# Mutating an antibody Fv against an ArsR/SmtB family metalloregulator

The starting design is an antibody Fv modelled against a metalloregulator ArsR/SmtB family transcription factor from Pseudomonadota. All structures and binding effects here are computed, not measured.

Target sequence: MAENAAQAAAFLKALSHQGRLMILCHLSNGERSVGELEGLLDMRQAAVSQMLARLREEGFVTNRRDGKVIYYRLKDENVSQVIGLLYKLFCEGQPAG

Starting design: VH: QVQLVQSGAEVKKPGSSVKVSCKASGYNATIKSMEWVRQAPGQGLEWMGIIYIKFGFIDYNQRFKGRVTITADESTSTAYMELSSLRSEDTAVYYCARPANREISVDVLWGQGTLVTVSS VL: DIVMTQTPLSLSVTPGQPASISCRSSQSLLNDYGINHLHWYLQKPGQSPQLLIYEASNRLSGVPDRFSGSGSGTDFTLKISRVEAEDVGVYYCMQDLEFPLTFGQGTKLEIK

The predicted pose of the binder on its target:
């Protein structure tokens, strides 16, 4: 019981950053390269890379290399479900944007 | 074609605060991010922090121990850096900087610099 | 914080001769996708810094080809094949792998 609550708290704590949430949101629609994420977030490479490194360390994303390009994706279905729930709770019924 | 124009030089006493403004002007002067860097006389460059305005994302160099506050007003295309509890070693030229284009984030436009002198 | 160490701190060069500046980082600047987060800037007298080389070896458009960058991981070099009078100023390496962004101490280039 306490161990499960601690895991859930750590998961939510890792998500409590607006930039990291936005990355996860974009990845819920498919794999993205760092360059694509820089464009989607309009953030410098260092900032996007730092956030991706944190998300990978925390177990939210994984990557693969295709030539010189690295693609990121959500690590598992649990992450995808949480992001989908957050969208339903905070964005459903409003114009997309 | 964007220019960054900073507020004028200031002379401050130890223990006080300074707030430096940085306004983007010219064609399509929307600010999406701003960084602050300082340079003490005859010394190197020291990064102070960054704001990404759209997301409210801010990160500070911890060497300033919470003395630095970076804010921005998107409607006026102006960013601000406030440094509190000033010391003589805070005498420096303070620069704002933002990416010159979306392609190379380290290719930045710099403001003209603002000299802040801290003396008794 | 990542410490950036430049050598030499000062360089006096006869026009037309080469110059070489070293930058060493306290940890690798090579990220998970093979990019070195090391950049070179020049601050000419009375001016703000300007980018010369990004990601260790990529010359910014408009920078003369006498400037080149090399290295990977923790050891990087900026070379000027033939120094000209307009090259005087202070050269800085900078890392943007992680916050805080940090600069080397600077290398002052002078004409002999």
């Amino acid at each position: 019981m306490a161990e499960n609550a601690a895991q859930a708290a750590a998961f939510l704590k890792a998500l409590s950053h607006q930039g990291r949430l936005m990355i996860l949101c974009h990845l819920s629609n498919g794999e993205r390269s760092v360059g694509e994420l820089e464009g989607l977030l309009d953030m410098r490479q260092a900032a996007v890379s730092q956030m991706l490194a944190r998300l990978r360390e925390e177990g939210f994303v994984t990557n693969r290399r295709d030539g010189k390009v690295i693609y990121y994706r959500l690590k598992d279905e649990n992450v995808s479900q949480v992001i989908g729930l957050l969208y339903k709770l905070f964005c459903e019924g409003q114009p997309a944007g | 074609q964007v220019q960054l124009v900073q507020s004028g030089a200031e002379v401050k006493k130890p223990g006080s605060s300074v707030k430096v403004s940085c306004k983007a002007s010219g064609y399509n002067a929307t600010i999406k991010s701003m960084e602050w860097v300082r340079q003490a006389p005859g010394q190197g460059l020291e990064w102070m922090g960054i704001i990404y305005i759209k997301f409210g994302f801010i990160d500070y160099n911890q060497r300033f121990k919470g003395r630095v506050t970076i804010t921005a007003d998107e409607s006026t295309s102006t960013a601000y850096m406030e440094l509190s509890s000033l010391r003589s070693e805070d005498t420096a030229v303070y620069y704002c900087a933002r990416p010159a284009n979306r392609e190379i984030s380290v290719d930045v436009l710099w403001g003209q610099g603002t000299l802040v002198t801290v003396s008794s | 914080d990542i410490v950036m160490t430049q050598t030499p701190l000062s360089l006096s060069v006869t026009p037309g001769q080469p110059a070489s500046i070293s930058c060493r980082s306290s940890q690798s600047l090579l990220n998970d996708y093979g990019i070195n987060h090391l950049h070179w800037y020049l601050q000419k007298p009375g001016q703000s810094p300007q980018l010369l080389i990004y990601e260790a070896s990529n010359r910014l458009s408009g920078v003369p080809d006498r400037f080149s960058g090399s290295g990977s991981g923790t050891d990087f070099t900026l070379k000027i094949s033939r120094v000209e009078a307009e090259d005087v100023g202070v050269y800085y390496c900078m890392q943007d792998l992680e916050f805080p962004l940090t600069f080397g101490q600077g290398t002052k280039l002078e004409i002999k």

Binder residues are marked HC (heavy chain) or LC (light chain), and unmarked residues belong to the target. Numbering is sequential along each chain.

The heavy chain sits over a target loop, where HC Lys32 and HC Arg102 form salt bridges with Asp42, and HC Glu35 pairs with Arg44. The CDR-H2 aromatics HC Tyr52, HC Phe55 and HC Phe57 gather around Met43. Alongside, CDR-L3 meets helical Ala46, Ala47 and Gln50, while CDR-L1 reaches Val34, Gln45 and Ile70.

## Round 1: HC Y52R

In this model, HC Y52R appears to leave the binder far worse at binding the target. The tyrosine lies against Met43 and Ala47 and hydrogen-bonds to the Arg44 backbone. The arginine variant cannot be placed reliably, so its contacts are unknown, but a flexible cation plausibly suits this nonpolar patch poorly. The starting design remains the current lead.

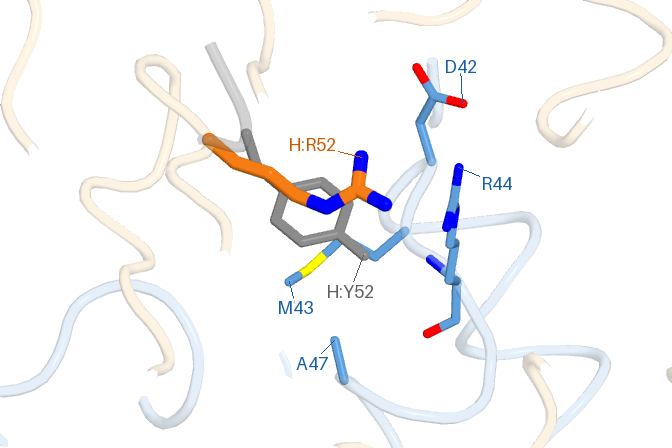
HC Y52R, with the old side chain gray, the new one orange, and target Asp42, Met43, Arg44 and Ala47 blue. The close-ups each come from a single predicted structure, whose polar contacts are dashed; a bond that most other predictions lack is treated as absent in the text.

## Round 2: HC K54V

With HC K54V, predicted target engagement is comparable to that of the current lead. The CDR-H2 lysine only grazes Gln18, whereas valine rests against Gln18 and Met22. Losses elsewhere, including the salt bridge from HC Lys32 to Asp42, may offset the added packing. Lysine stays.

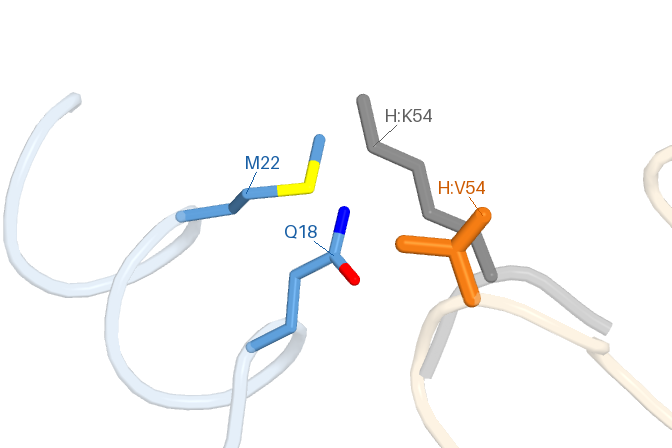
HC K54V near Gln18 and Met22, with the old binder laid onto the new pose.

## Round 3: HC S105K

For HC S105K, the predicted outcome is a gain of affinity. The CDR-H3 serine touches Arg44 and hydrogen-bonds to the Gln45 backbone. Lysine gives up that bond but stretches along Asp42, Met43 and Arg44, forming a salt bridge with Asp42. Its reach and charge probably suit this loop, and LC Tyr33 also gains a hydrogen bond to Ser33. This variant becomes the current lead.

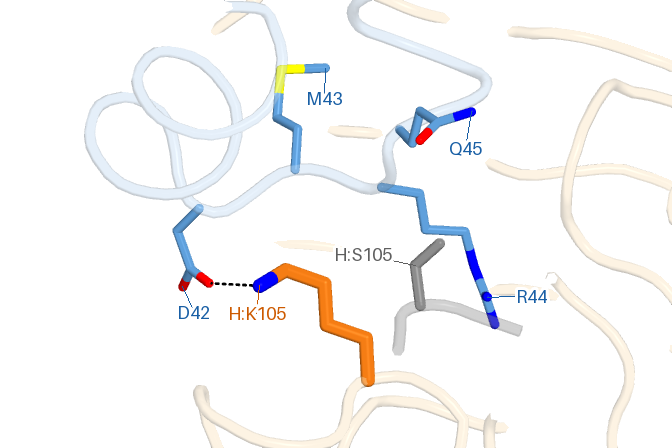
HC S105K beside Asp42, Met43, Arg44 and Gln45.

## Round 4: HC F55Y

Computed binding stays put with HC F55Y. Either ring lies against Gly19, Met22, Leu41 and Met43, and the main-chain hydrogen bond with Gly19 persists. The added hydroxyl appears to find no partner, and phenylalanine is retained.

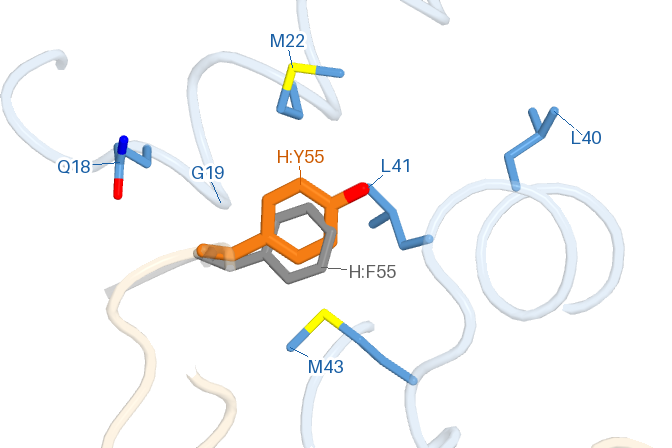
HC F55Y among Gly19, Met22, Leu41 and Met43.

## Round 5: LC D32E

In this model, LC D32E leaves binding no better or worse. In the current lead, this CDR-L1 aspartate rests on Ile70. Glutamate keeps the charge but only skims Val34, Lys68, Val69 and Ile70, suggesting that a close fit here matters little. The mutation is dropped.

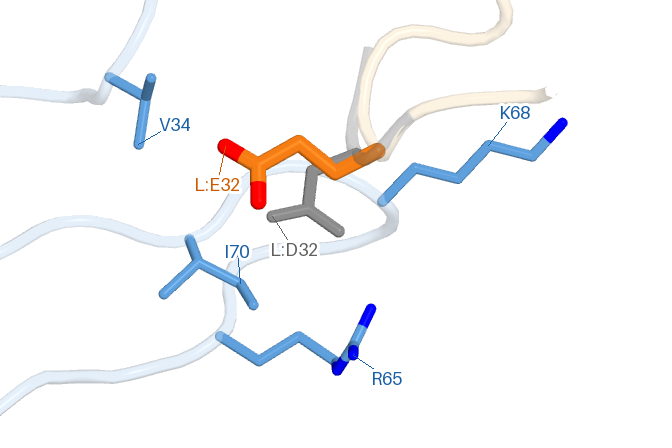
LC D32E near Val34, Arg65, Lys68 and Ile70.

## Round 6: HC V106L

Modelled engagement with HC V106L is similar to that of the current lead. Both side chains merely brush Arg44 from CDR-H3. Elsewhere, LC Leu101 gains contact with Arg44, while HC Arg102 loses its salt bridge to Asp42 and HC Lys105 leaves Met43. These shifts may balance out, and valine stays.

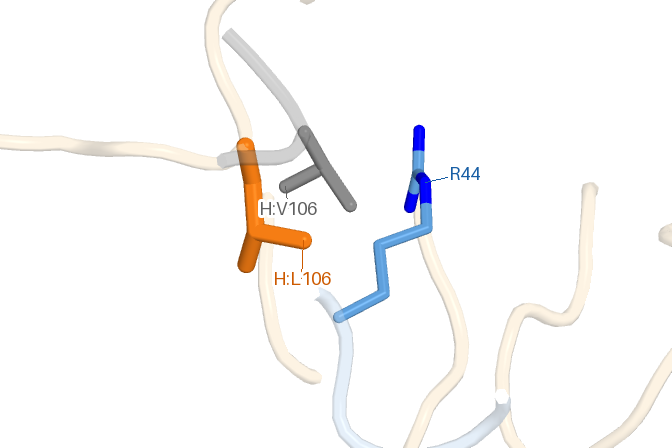
HC V106L beside Arg44.

## Round 7: LC E98V

The prediction for LC E98V is essentially no change in affinity. Glutamate and valine alike make only glancing contact with Ala46, so this CDR-L3 position seems too peripheral for its charge to matter much. The current lead is unchanged.

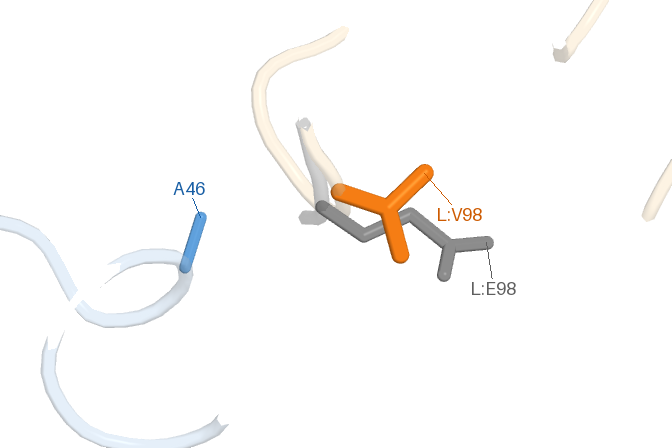
LC E98V near Ala46.

## Round 8: LC D96P

Predicted binding goes down with LC D96P. In the current lead, this CDR-L3 aspartate forms a salt bridge with Arg44; proline touches the arginine but cannot pair with its charge. LC His37 also loses contact with Gln45, and LC Phe99 with Arg44. Both the missing charge and a more constrained loop could contribute. Aspartate is kept.

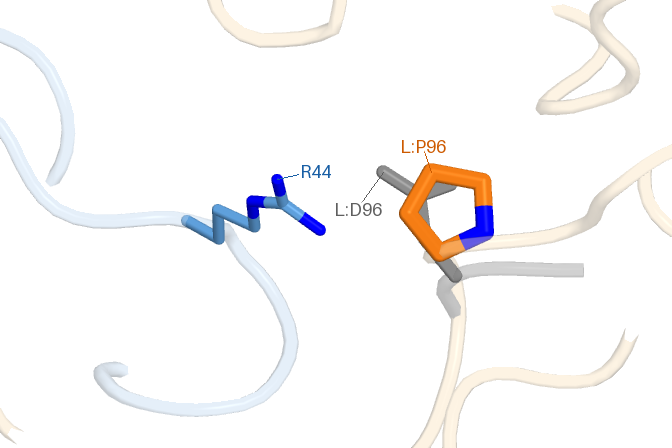
LC D96P beside Arg44.

## Round 9: HC I53P

In this model, HC I53P appears to make the Fv a better binder. Isoleucine has no consistent target contact and proline scarcely reaches Gln18, while LC Tyr33 loses its contacts with Ser33 and Gly35. The contacts therefore do not explain the gain. Proline restricts the backbone and might hold CDR-H2 in a shape that suits its aromatics. The mutation joins HC S105K in the current lead.

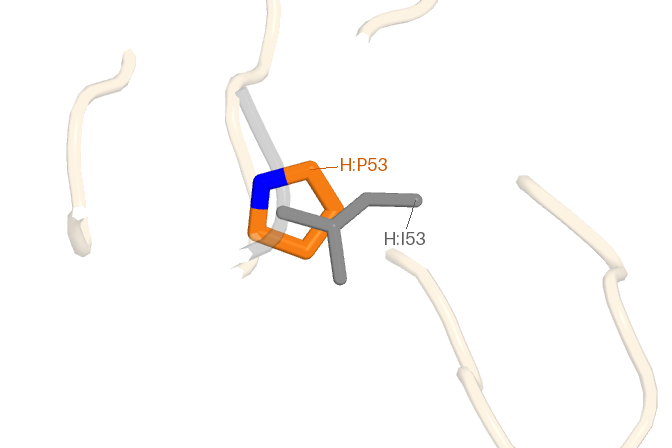
HC I53P, with no target residue close enough to be drawn.

## Round 10: HC D59E

With HC D59E, expected engagement is about level with the current lead. The CDR-H2 aspartate hardly meets Gln50, whereas the longer glutamate hydrogen-bonds to it. However, LC Phe99 loses contact with Arg44, and a new hydrogen bond may simply replace one made to water. The mutation is not carried forward.

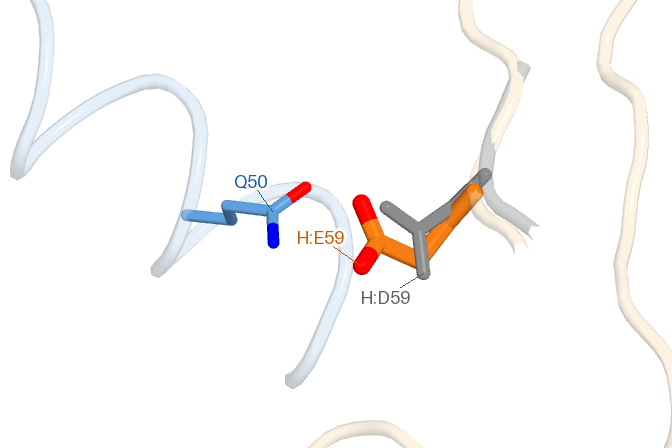
HC D59E near Gln50.

## Round 11: HC F57V

For HC F57V, the predicted outcome is a loss of affinity. Phenylalanine spans Met43, Ala47, Gln50 and Met51, but valine reaches only the methionines. The backbone hydrogen bond from HC Gly56 to His17 also disappears, as does contact between LC Phe99 and Arg44. This patch seems to need breadth as well as nonpolar character, and phenylalanine stays.

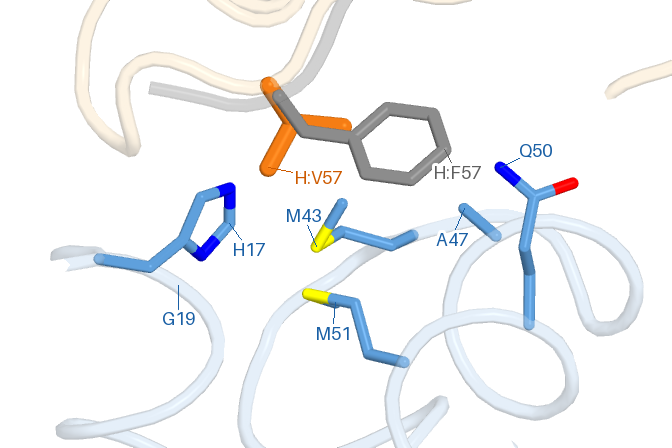
HC F57V with His17, Met43, Ala47, Gln50 and Met51.

## Round 12: LC N31F

Computed binding goes up with LC N31F. The CDR-L1 asparagine hydrogen-bonds to Gln45, whereas phenylalanine lies against both Gln45 and Val34, plausibly burying enough surface to outweigh that bond. Its neighbours rearrange and may contribute: LC Asp32 shifts its packing from Ile70 to Val69, LC Tyr33 leaves Val34 and bonds to Ser33, and the LC Asp96 backbone bonds to Gln45. This variant becomes the current lead.

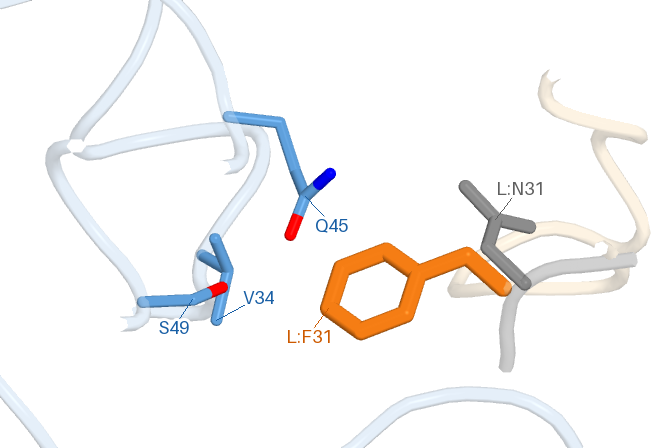
LC N31F beside Val34, Gln45 and Ser49.

## Round 13: HC R102K

In this model, HC R102K leaves the binder about as good as before. The CDR-H3 arginine forms a salt bridge with Asp42 and a hydrogen bond to the Gly39 backbone; lysine simply rests against Asp42. Perhaps HC Lys32 and HC Lys105 already satisfy that charge. Arginine is retained.

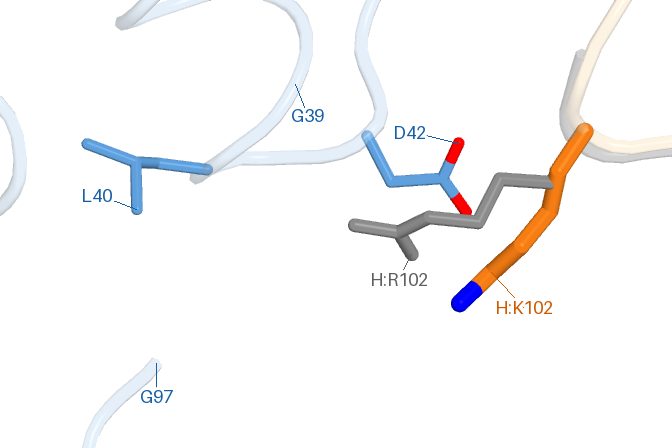
HC R102K near Gly39, Leu40 and Asp42.

## Round 14: LC D32E

With LC Phe31 now next door, LC D32E gives predicted engagement comparable to that of the current lead. Aspartate touches Val69 and hydrogen-bonds to the Ile70 backbone. Glutamate touches Val34 and Val69 and bonds instead to the backbone of Val34 and Gly35, while LC Tyr33 loses its bond to Ser33. This looks like an even exchange, and aspartate stays.

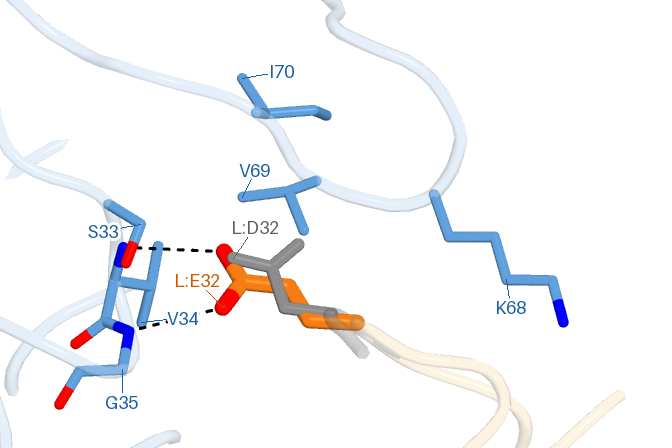
LC D32E among Ser33, Val34, Gly35, Val69 and Ile70.

## Round 15: LC F99V

The prediction for LC F99V is a large loss of affinity. The CDR-L3 phenylalanine covers Arg44, Ala46 and Ala47, whereas valine contacts only Gln50. LC Leu101 picks up Arg44, but LC Tyr33 loses its bond to Ser33. Small alanines probably leave a shallow surface that a broad ring covers and valine cannot. The mutation is discarded.

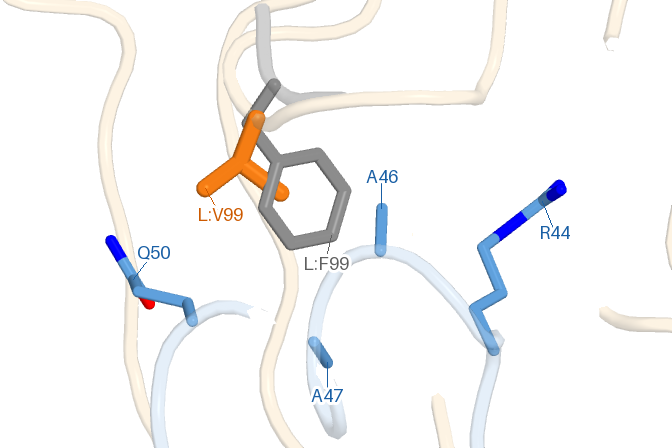
LC F99V with Arg44, Ala46, Ala47 and Gln50.

## The design with HC I53P, HC S105K and LC N31F

The best design overall carries these three mutations. It is predicted to bind far better than the start, and its interface is modelled with confidence.

Final design: VH: QVQLVQSGAEVKKPGSSVKVSCKASGYNATIKSMEWVRQAPGQGLEWMGIIYPKFGFIDYNQRFKGRVTITADESTSTAYMELSSLRSEDTAVYYCARPANREIKVDVLWGQGTLVTVSS VL: DIVMTQTPLSLSVTPGQPASISCRSSQSLLFDYGINHLHWYLQKPGQSPQLLIYEASNRLSGVPDRFSGSGSGTDFTLKISRVEAEDVGVYYCMQDLEFPLTFGQGTKLEIK

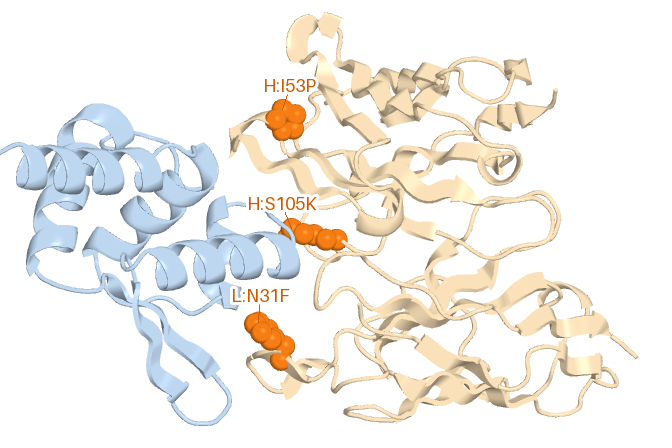
The whole final complex, with the target pale blue, the binder pale orange and side chains that differ from the start as orange spheres.

## What this target wants from a binder

The predictions favor complementary charges around the loop from Asp42 to Arg44. HC Lys32, HC Arg102 and HC Lys105 face Asp42, while HC Glu35 and LC Asp96 face Arg44.

They also favor broad aromatic side chains around that loop: HC Tyr52, HC Phe55 and HC Phe57 at Met43, LC Phe99 over Ala46 and Ala47, and LC Phe31 against Val34 and Gln45. Tyrosine serves about equally at HC position 55, and proline is preferred to isoleucine at HC position 53, possibly for loop shape.

The models argue against shrinking HC Phe57 or LC Phe99 to valine, replacing HC Tyr52 with arginine, or exchanging LC Asp96 for proline. Lengthening the acids at HC position 59 and LC position 32, or swapping side chains that merely graze the target, brings little predicted benefit.